Mutations in a minibinder against a Gloeothece TPR repeat-containing protein

The binder covered a broad, mostly helical surface of a TPR repeat-containing protein from Gloeothece. This surface included an asparagine-rich polar stretch, a hydrophobic patch bordered by charged residues, and an aromatic N-terminal helix. All structures and binding effects described here are computed estimates that only experiments could confirm.

Target sequence: MKFWQKKFNLFLPALLALSITAIPQMGNAQDSAPSLEELIQLGNQAAKSKNYAQAERLFYNAVKLYPNYPAAYYNLAKALYDQGKLEEAETNYRRAILLNPEYAEAYNNLGSVLSDQGKLEEAIINFERAIHFNPQYSLAYNNLGTALHEQGHLEEAQMQYQTAIELDDTNALAYYNLGLVLRDQGKTQEAKANFDKALSINPNLPDPAQFSNKKKQ

Starting binder, 63 residues: MASSQNNRILIKEMLEEMAELAKENEDGDDEETIEKIEEMMEFLIENFGRGEKLNEEFLKLLE

In silico complex, binder last:
Amino acid sequence: MKFWQKKFNLFLPALLALSITAIPQMGNAQDSAPSLEELIQLGNQAAKSKNYAQAERLFYNAVKLYPNYPAAYYNLAKALYDQGKLEEAETNYRRAILLNPEYAEAYNNLGSVLSDQGKLEEAIINFERAIHFNPQYSLAYNNLGTALHEQGHLEEAQMQYQTAIELDDTNALAYYNLGLVLRDQGKTQEAKANFDKALSINPNLPDPAQFSNKKKQ
Amino acid sequence: MASSQNNRILIKEMLEEMAELAKENEDGDDEETIEKIEEMMEFLIENFGRGEKLNEEFLKLLE
């Protein structure tokens, strides 16, 4: 395995540099503070260009200048999460929730951070809170489904993925996830139909026929 | 990119497939396999972020 370890240790920084660039923040007037709207707009532009370090700096400025605005903490947490800074992301999502206890998107994203930390039971609680405050939140049903699937609760996961699709039938990943849970249940033809649907929406998704498939006998 | 969409099952399956492909091509002699693994890592980073964590998980599977 020395080839692959060397390849991904030596060349991965070059690949990641396409997504993460440190850019100094520029001010027009040295004595004027930027507005909250301007900082959020600039941070979103940096995140759209995948410059998550710059997005983090801009949203951190928003938090420092406007400390009682829940969306500032939410956006900072999202930029931190995109960089894999899980503990810092968690702290800022929780701060956004403290300031707005009905912030469905913050509950959902906190659940995703907790899932990446391996805290599945706590993640599920947060996804369920996101659904409570926004019952039309398709992504929260998908994410709840993934956490239940990871616990091996396959029928419950299937129901959540199906609800996500009912709420947004253009989300290729929800169809793909439904395919995965059906395959784990041994429902091979139904799984194929959902994988085919997912690939028809997003042809860049991995083709499940290309996997080694040693997980199922 | 919507970091709000957590697809840990897909991510884990892709990382495990990449590791299996790498183990079948230990010396990196097959360029088609190299390109496939690179494309899979690029897909994961593009859609889910967290590239350093994903890379660490991939390399861990090779140990």
């Amino acid at each position: 395995m020395k080839f692959w370890q060397k390849k991904f240790n030596l060349f991965l920084p070059a690949l990641l540099a396409l997504s993460i660039t440190a850019i100094p923040q520029m001010g027009n007037a040295q004595d004027s503070a930027p507005s909250l709207e301007e900082l959020i707009q600039l941070g979103n532009q940096a995140a759209k260009s995948k410059n998550y370090a710059q997005a983090e700096r801009l949203f951190y400025n928003a938090v420092k200048l406007y400390p009682n605005y829940p969306a500032a903490y939410y956006n900072l947490a999202k930029a931190l999460y995109d960089q894999g800074k899980l503990e810092e992301a968690e702290t800022n999502y929780r701060r956004a929730i403290l300031l707005n206890p009905e912030y469905a998107e913050a509950y959902n994203n906190l659940g995703s951070v907790l899932s990446d930390q391996g805290k599945l039971e706590e993640a599920i609680i947060n996804f369920e809170r996101a659904i409570h405050f926004n019952p039309q939140y398709s992504l929260a049903y998908n994410n709840l489904g993934t956490a239940l699937h990871e616990q091996g609760h396959l029928e419950e996961a299937q129901m959540q993925y199906q609800t996500a699709i009912e709420l947004d039938d253009t989300n290729a990943l929800a169809y793909y996830n439904l395919g995965l849970v059906l395959r784990d249940q041994g429902k091979t033809q139904e799984a194929k139909a959902n994988f085919d649907k997912a690939l028809s929406i997003n042809p860049n998704l991995p083709d499940p026929a290309q996997f080694s498939n040693k997980k199922k006998q | 990119m919507a970091s709000s969409q957590n697809n840990r099952i897909l991510i884990k399956e892709m990382l495990e497939e990449m590791a299996e492909l790498a183990k079948e091509n230990e010396d990196g002699d097959d360029e088609e396999t190299i390109e496939k693994i690179e494309e899979m890592m690029e897909f994961l980073i593009e859609n889910f972020g967290r590239g350093e964590k994903l890379n660490e998980e991939f390399l861990k599977l090779l140990e």

The binder's N-terminal loop hydrogen-bonded to the target's asparagines, and its first helix lay against target Tyr176, Leu180, Pro206 and Phe211. Its second and third helices covered target Trp4 and Phe8. This design was the current lead at the outset.

In trial 1, the predicted change in binding for L10V with A22V was a decrease. Binder Leu10 had rested on target Tyr176 and Pro206, and binder Ala22 on target Trp4. The variant could not be placed reliably on the target, so no new contacts explained the result, and neither mutation was kept.

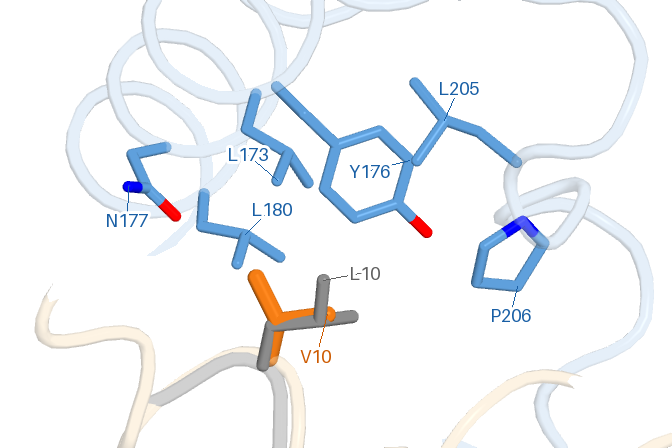
L10V, with the old side chain in gray, the new one in orange, and target residues including Tyr176 and Pro206 in blue. In every panel, a dashed line is a polar contact in that particular model; the text counts only contacts that most of the models share.

Trial 2 combined S4G and E52T, which, according to the structural model, increased binding. In the binder's loop, Gly4 kept the backbone hydrogen bonds to target Asn108 and Asn143 and added one to Ser112, although binder Ser3 lost its contacts with target Tyr81 and Asp82. Position 52, in the third helix, only grazed the target before and after. Glycine's flexibility may have helped the loop settle, but the mutations were not separated. Both were carried forward.

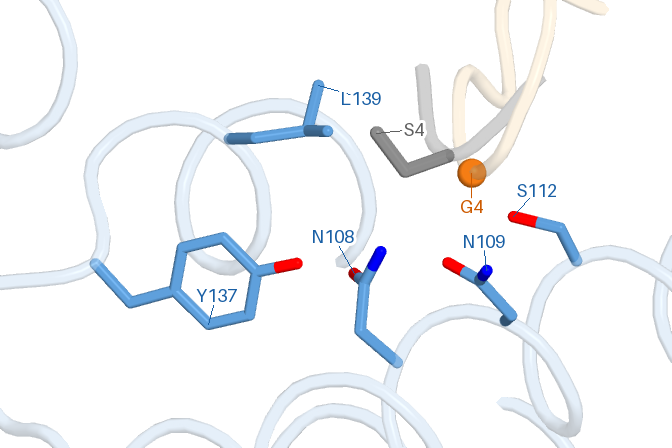
S4G beside target Asn108, Asn109 and Ser112.

Introducing I37V and F48W in trial 3 was predicted to lower binding. Both lay in the binder's second helix. Val37 still touched target Trp4 and Phe8, whereas Trp48 made no lasting contact in place of the phenylalanine's packing against target Leu173. Binder Arg8 also lost its salt bridge to target Asp116. The larger ring may have fitted poorly, and the pair was discarded.

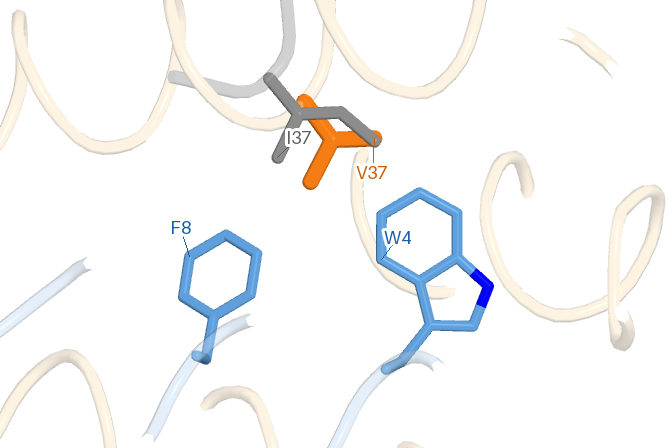
I37V beside target Trp4 and Phe8.

In trial 4, A22I was computed to bind more weakly than the current lead. At the end of the first helix, isoleucine reached target Met1 and Phe8 as well as Trp4, but alanine's backbone hydrogen bond to Trp4 disappeared. A branched side chain may have prevented a close approach, which would also fit the valine in trial 1. Alanine was retained.

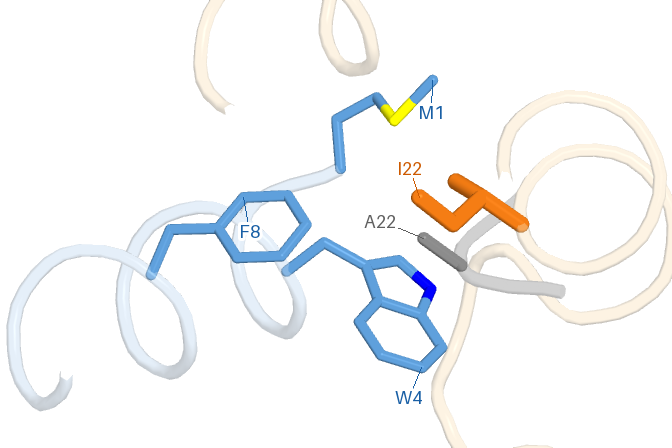
A22I with target Met1, Trp4 and Phe8.

Trial 5 tested I37V alone, and the modelled affinity was about the same. The shorter side chain still reached target Trp4 and Phe8, while binder Phe43 lost contact with target Asn204. This pointed to F48W as the likelier cause of the decline in trial 3. The current lead stood.

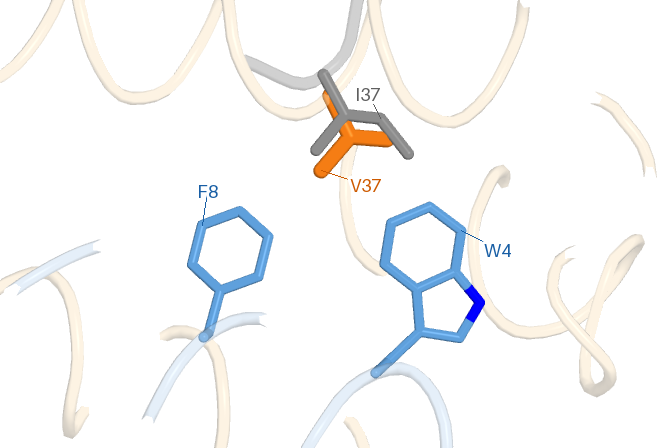
I37V and the rings of target Trp4 and Phe8.

For I9V in trial 6, the predicted change was an increase in binding. Ile9, in the first helix, had contacted target His149, Glu150 and Leu180. Valine sat against Thr146 and His149, and neighbouring binder Arg8 gained packing against target Asp116. A smaller hydrophobic group may have suited this partly polar site better. The mutation joined the current lead.

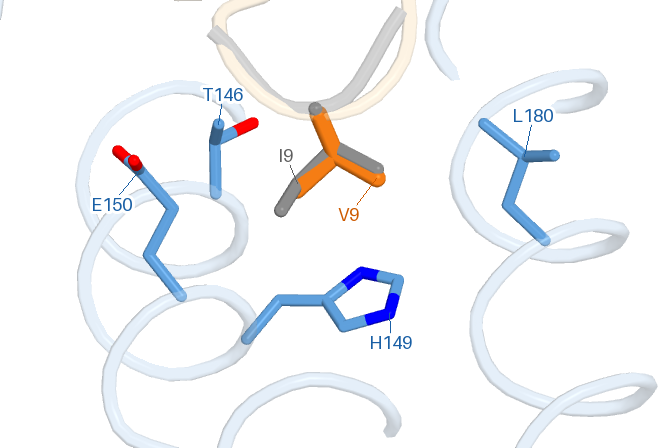
I9V among target Thr146, His149, Glu150 and Leu180.

Trial 7 applied I37V to this updated design, and the model indicated essentially unaffected binding. Contact with target Trp4 and Phe8 persisted. Losses elsewhere, including the hydrogen bond from binder Asn55 to the backbone of target Phe8, apparently cost little. Ile37 stayed.

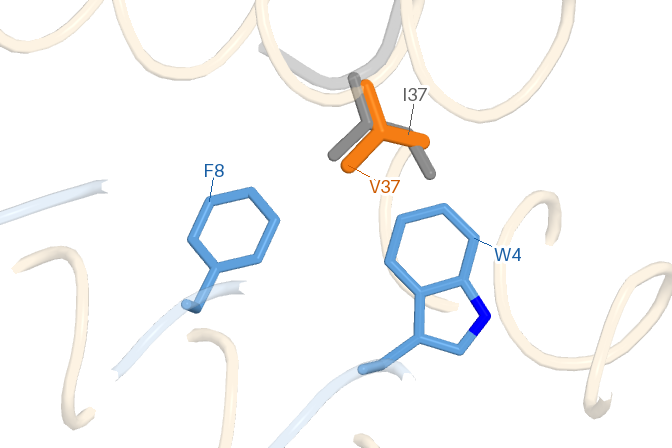
Target Trp4 and Phe8 around I37V.

Introducing A2S and N7G in trial 8 was predicted to raise binding. Binder position 2 had no stable contact in either form. Gly7 gave up asparagine's hydrogen bond to target Asn177 and only brushed Leu173. However, binder Gln5 gained hydrogen bonds to target Asn142 and Asn171 and packing against Leu173, while binder Gly4 and Asn6 lost some contacts. A more flexible loop may have seated Gln5 better, although neither mutation was tested alone. Both were adopted.

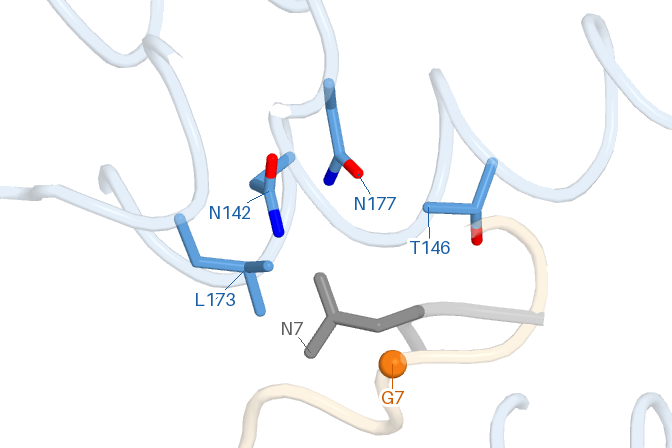
N7G near target Asn142, Leu173 and Asn177.

In trial 9, Q5N gave far weaker predicted binding than the current lead. Glutamine had lain against target Leu139 and Leu173 while hydrogen-bonding to Asn142 and Asn171. Asparagine bonded to target Ser112 instead, and binder Asn6 moved from that serine to the two leucines. An amide one methylene shorter probably could not span the original site, shifting the loop's register. Gln5 was kept.

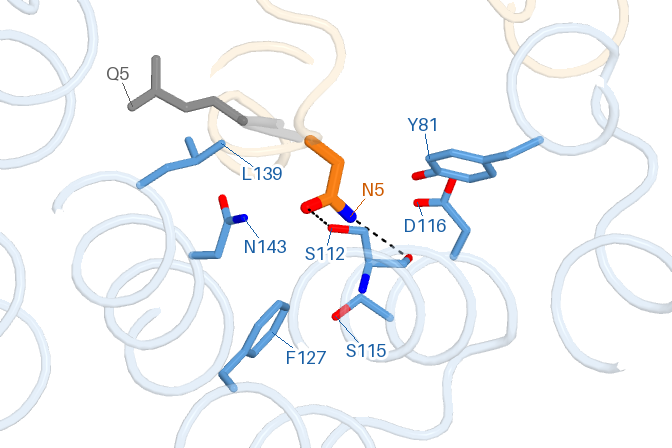
Q5N with target Ser112, Leu139 and Asn143.

Trial 10 paired E38Q with E42W in the second helix, and the modelled affinity fell sharply. Neutral Gln38 lost glutamate's salt bridge to target Lys7, while Trp42 kept the contact with target Phe11 and added Leu15. Binder Gln5 also left target Leu139 and Asn142, a shift that the local contacts did not explain. Either loss may have contributed, and the pair was dropped.

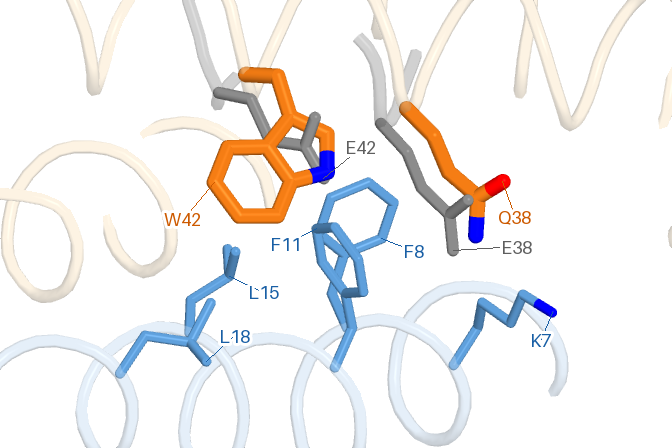
E38Q and E42W near target Lys7, Phe11 and Leu15.

In trial 11, the computed change for L10F with I37V was a decrease in binding. Phe10 kept leucine's contacts with target Leu173, Tyr176 and Pro206 and added Leu205, while Val37 packed as isoleucine had. Binder Phe43 lost contact with target Pro206, suggesting that the new ring crowded a shared patch. Neither mutation was carried forward.

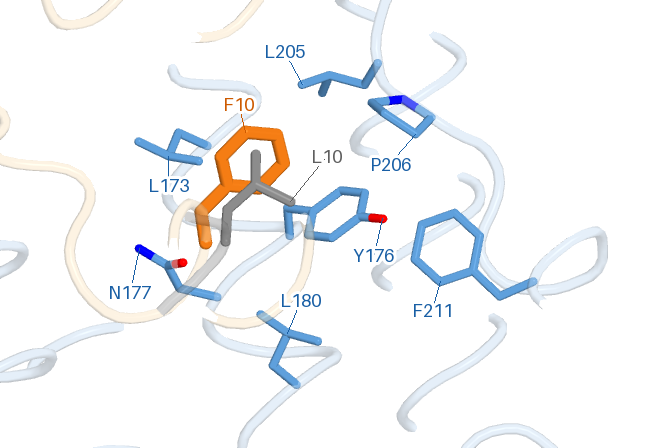
L10F among target Leu173, Tyr176, Leu205 and Pro206.

Trial 12 placed E13Y and E20D in the first helix, and according to the model they greatly decreased binding. Glu13 had formed salt bridges with target Arg183 and Lys215, despite lying near the negative Asp184. Tyrosine hydrogen-bonded to Asp184 but forfeited the bridges. Asp20 exchanged a hydrogen bond to target Ser212 for a salt bridge to Lys214, and binder Gln5 was again displaced. The lost charge pairing plausibly outweighed the gains, and both glutamates were retained.

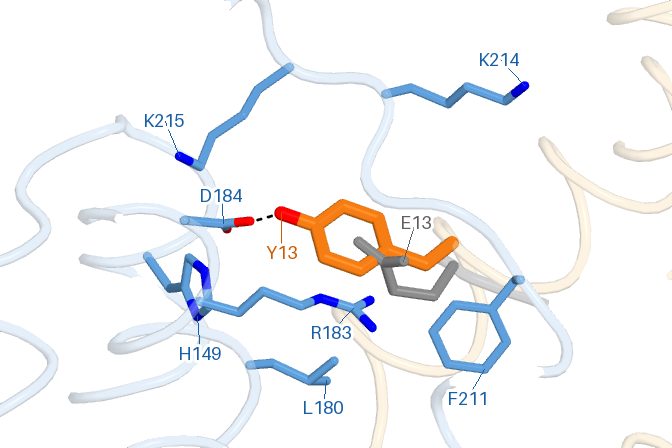
E13Y with target Arg183, Asp184, Phe211 and Lys215.

Introducing I37V in trial 13 was predicted to leave binding roughly intact. Valine again met target Trp4 and Phe8, although binder Glu38 lost its packing against target Lys7. Because trial 11 had the same background, this result implicated L10F in that decline. The current lead was unchanged.

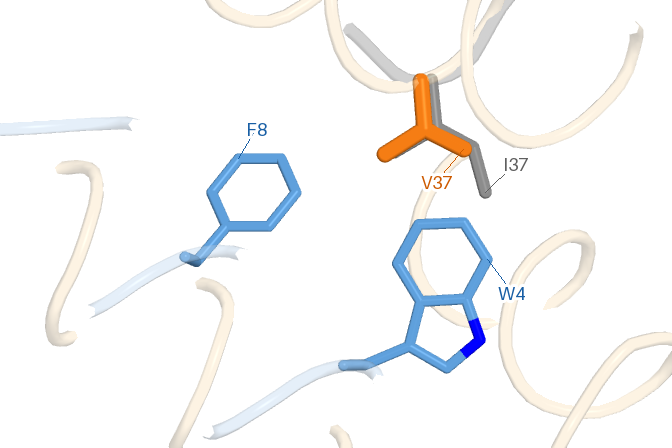
I37V next to target Trp4 and Phe8.

In trial 14, E38K with F43H was computed to bind far more weakly than the current lead. The charge reversal removed the salt bridge to target Lys7, and Lys38 lay against target Phe11 instead. Phe43 had covered target Asn204, Leu205 and Pro206, whereas the smaller, more polar histidine scarcely reached Asn204. Both losses could have mattered, and the pair was discarded.

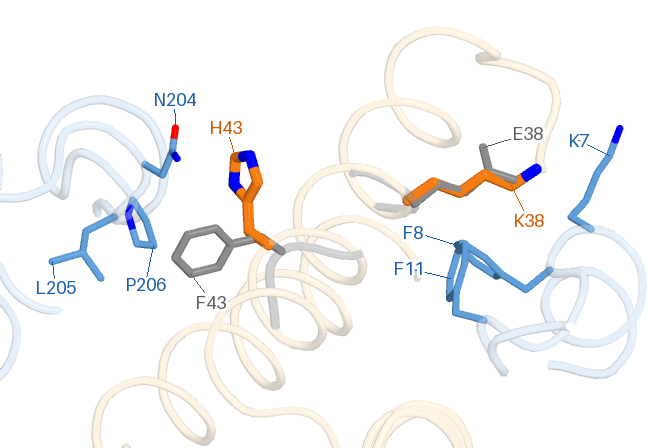
F43H and E38K with target Lys7, Phe11, Asn204, Leu205 and Pro206.

Trial 15 combined S3D and G4I, which greatly reduced the modelled affinity. Ser3 had only skimmed target Leu139, and Asp3 found no stable partner. Ile4 lost glycine's backbone hydrogen bonds to target Asn108 and Asn143, and binder Gln5 lost its bonds to Asn142 and Asn171. Binder Met1 moved onto target Lys78, Tyr81 and Asn109. Added bulk or charge probably rearranged the loop, and neither mutation was kept.

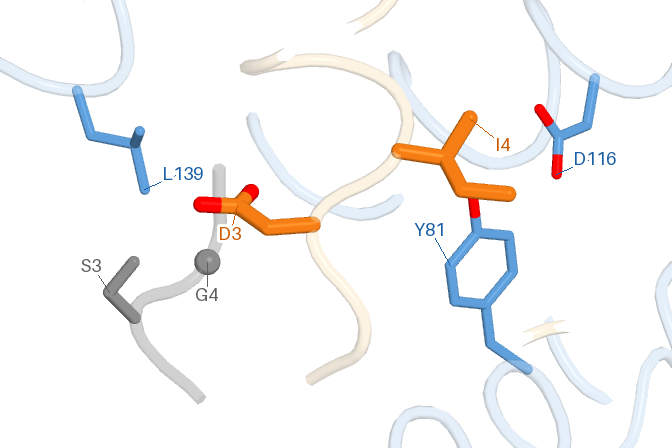
G4I and S3D near target Tyr81, Asp116 and Leu139, with the old binder laid onto the new pose.

The best design was the one from trial 8, carrying A2S, S4G, N7G, I9V and E52T. It was predicted to bind far better than the starting design, with a confidently modelled interface.

Final binder: MSSGQNGRVLIKEMLEEMAELAKENEDGDDEETIEKIEEMMEFLIENFGRGTKLNEEFLKLLE

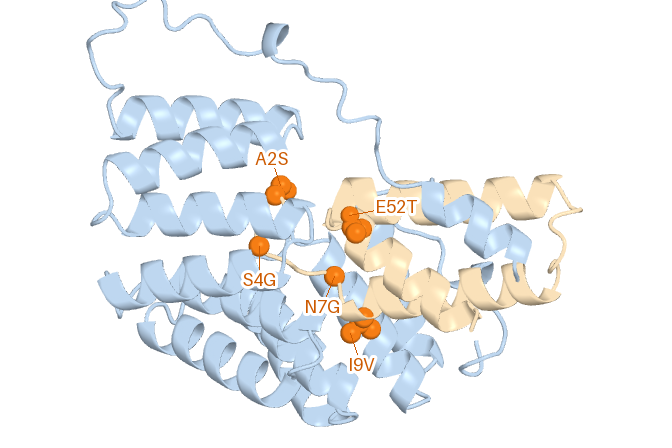
The final complex, with the target in pale blue, the binder in pale orange, and side chains that differ from the start as orange spheres.

Overall, the predictions favored a flexible binder loop along the target's asparagines, with glycine at positions 4 and 7, although each arrived alongside another mutation. Position 5 was best served by glutamine, long enough to reach target Asn142 and Asn171. In the binder's helices, the predictions favored closely fitting hydrophobic residues: valine at 9, leucine at 10, alanine at 22, and phenylalanine at 43 and 48. Either isoleucine or valine served at 37, against target Trp4 and Phe8.

Paired mutations also suggested keeping binder Glu13 opposite target Arg183 and Lys215, and binder Glu38 opposite target Lys7. The predictions argued against removing these charges, shortening Gln5, or adding bulk at binder positions 4, 10, 22 and 48, even where the larger side chain touched more of the target.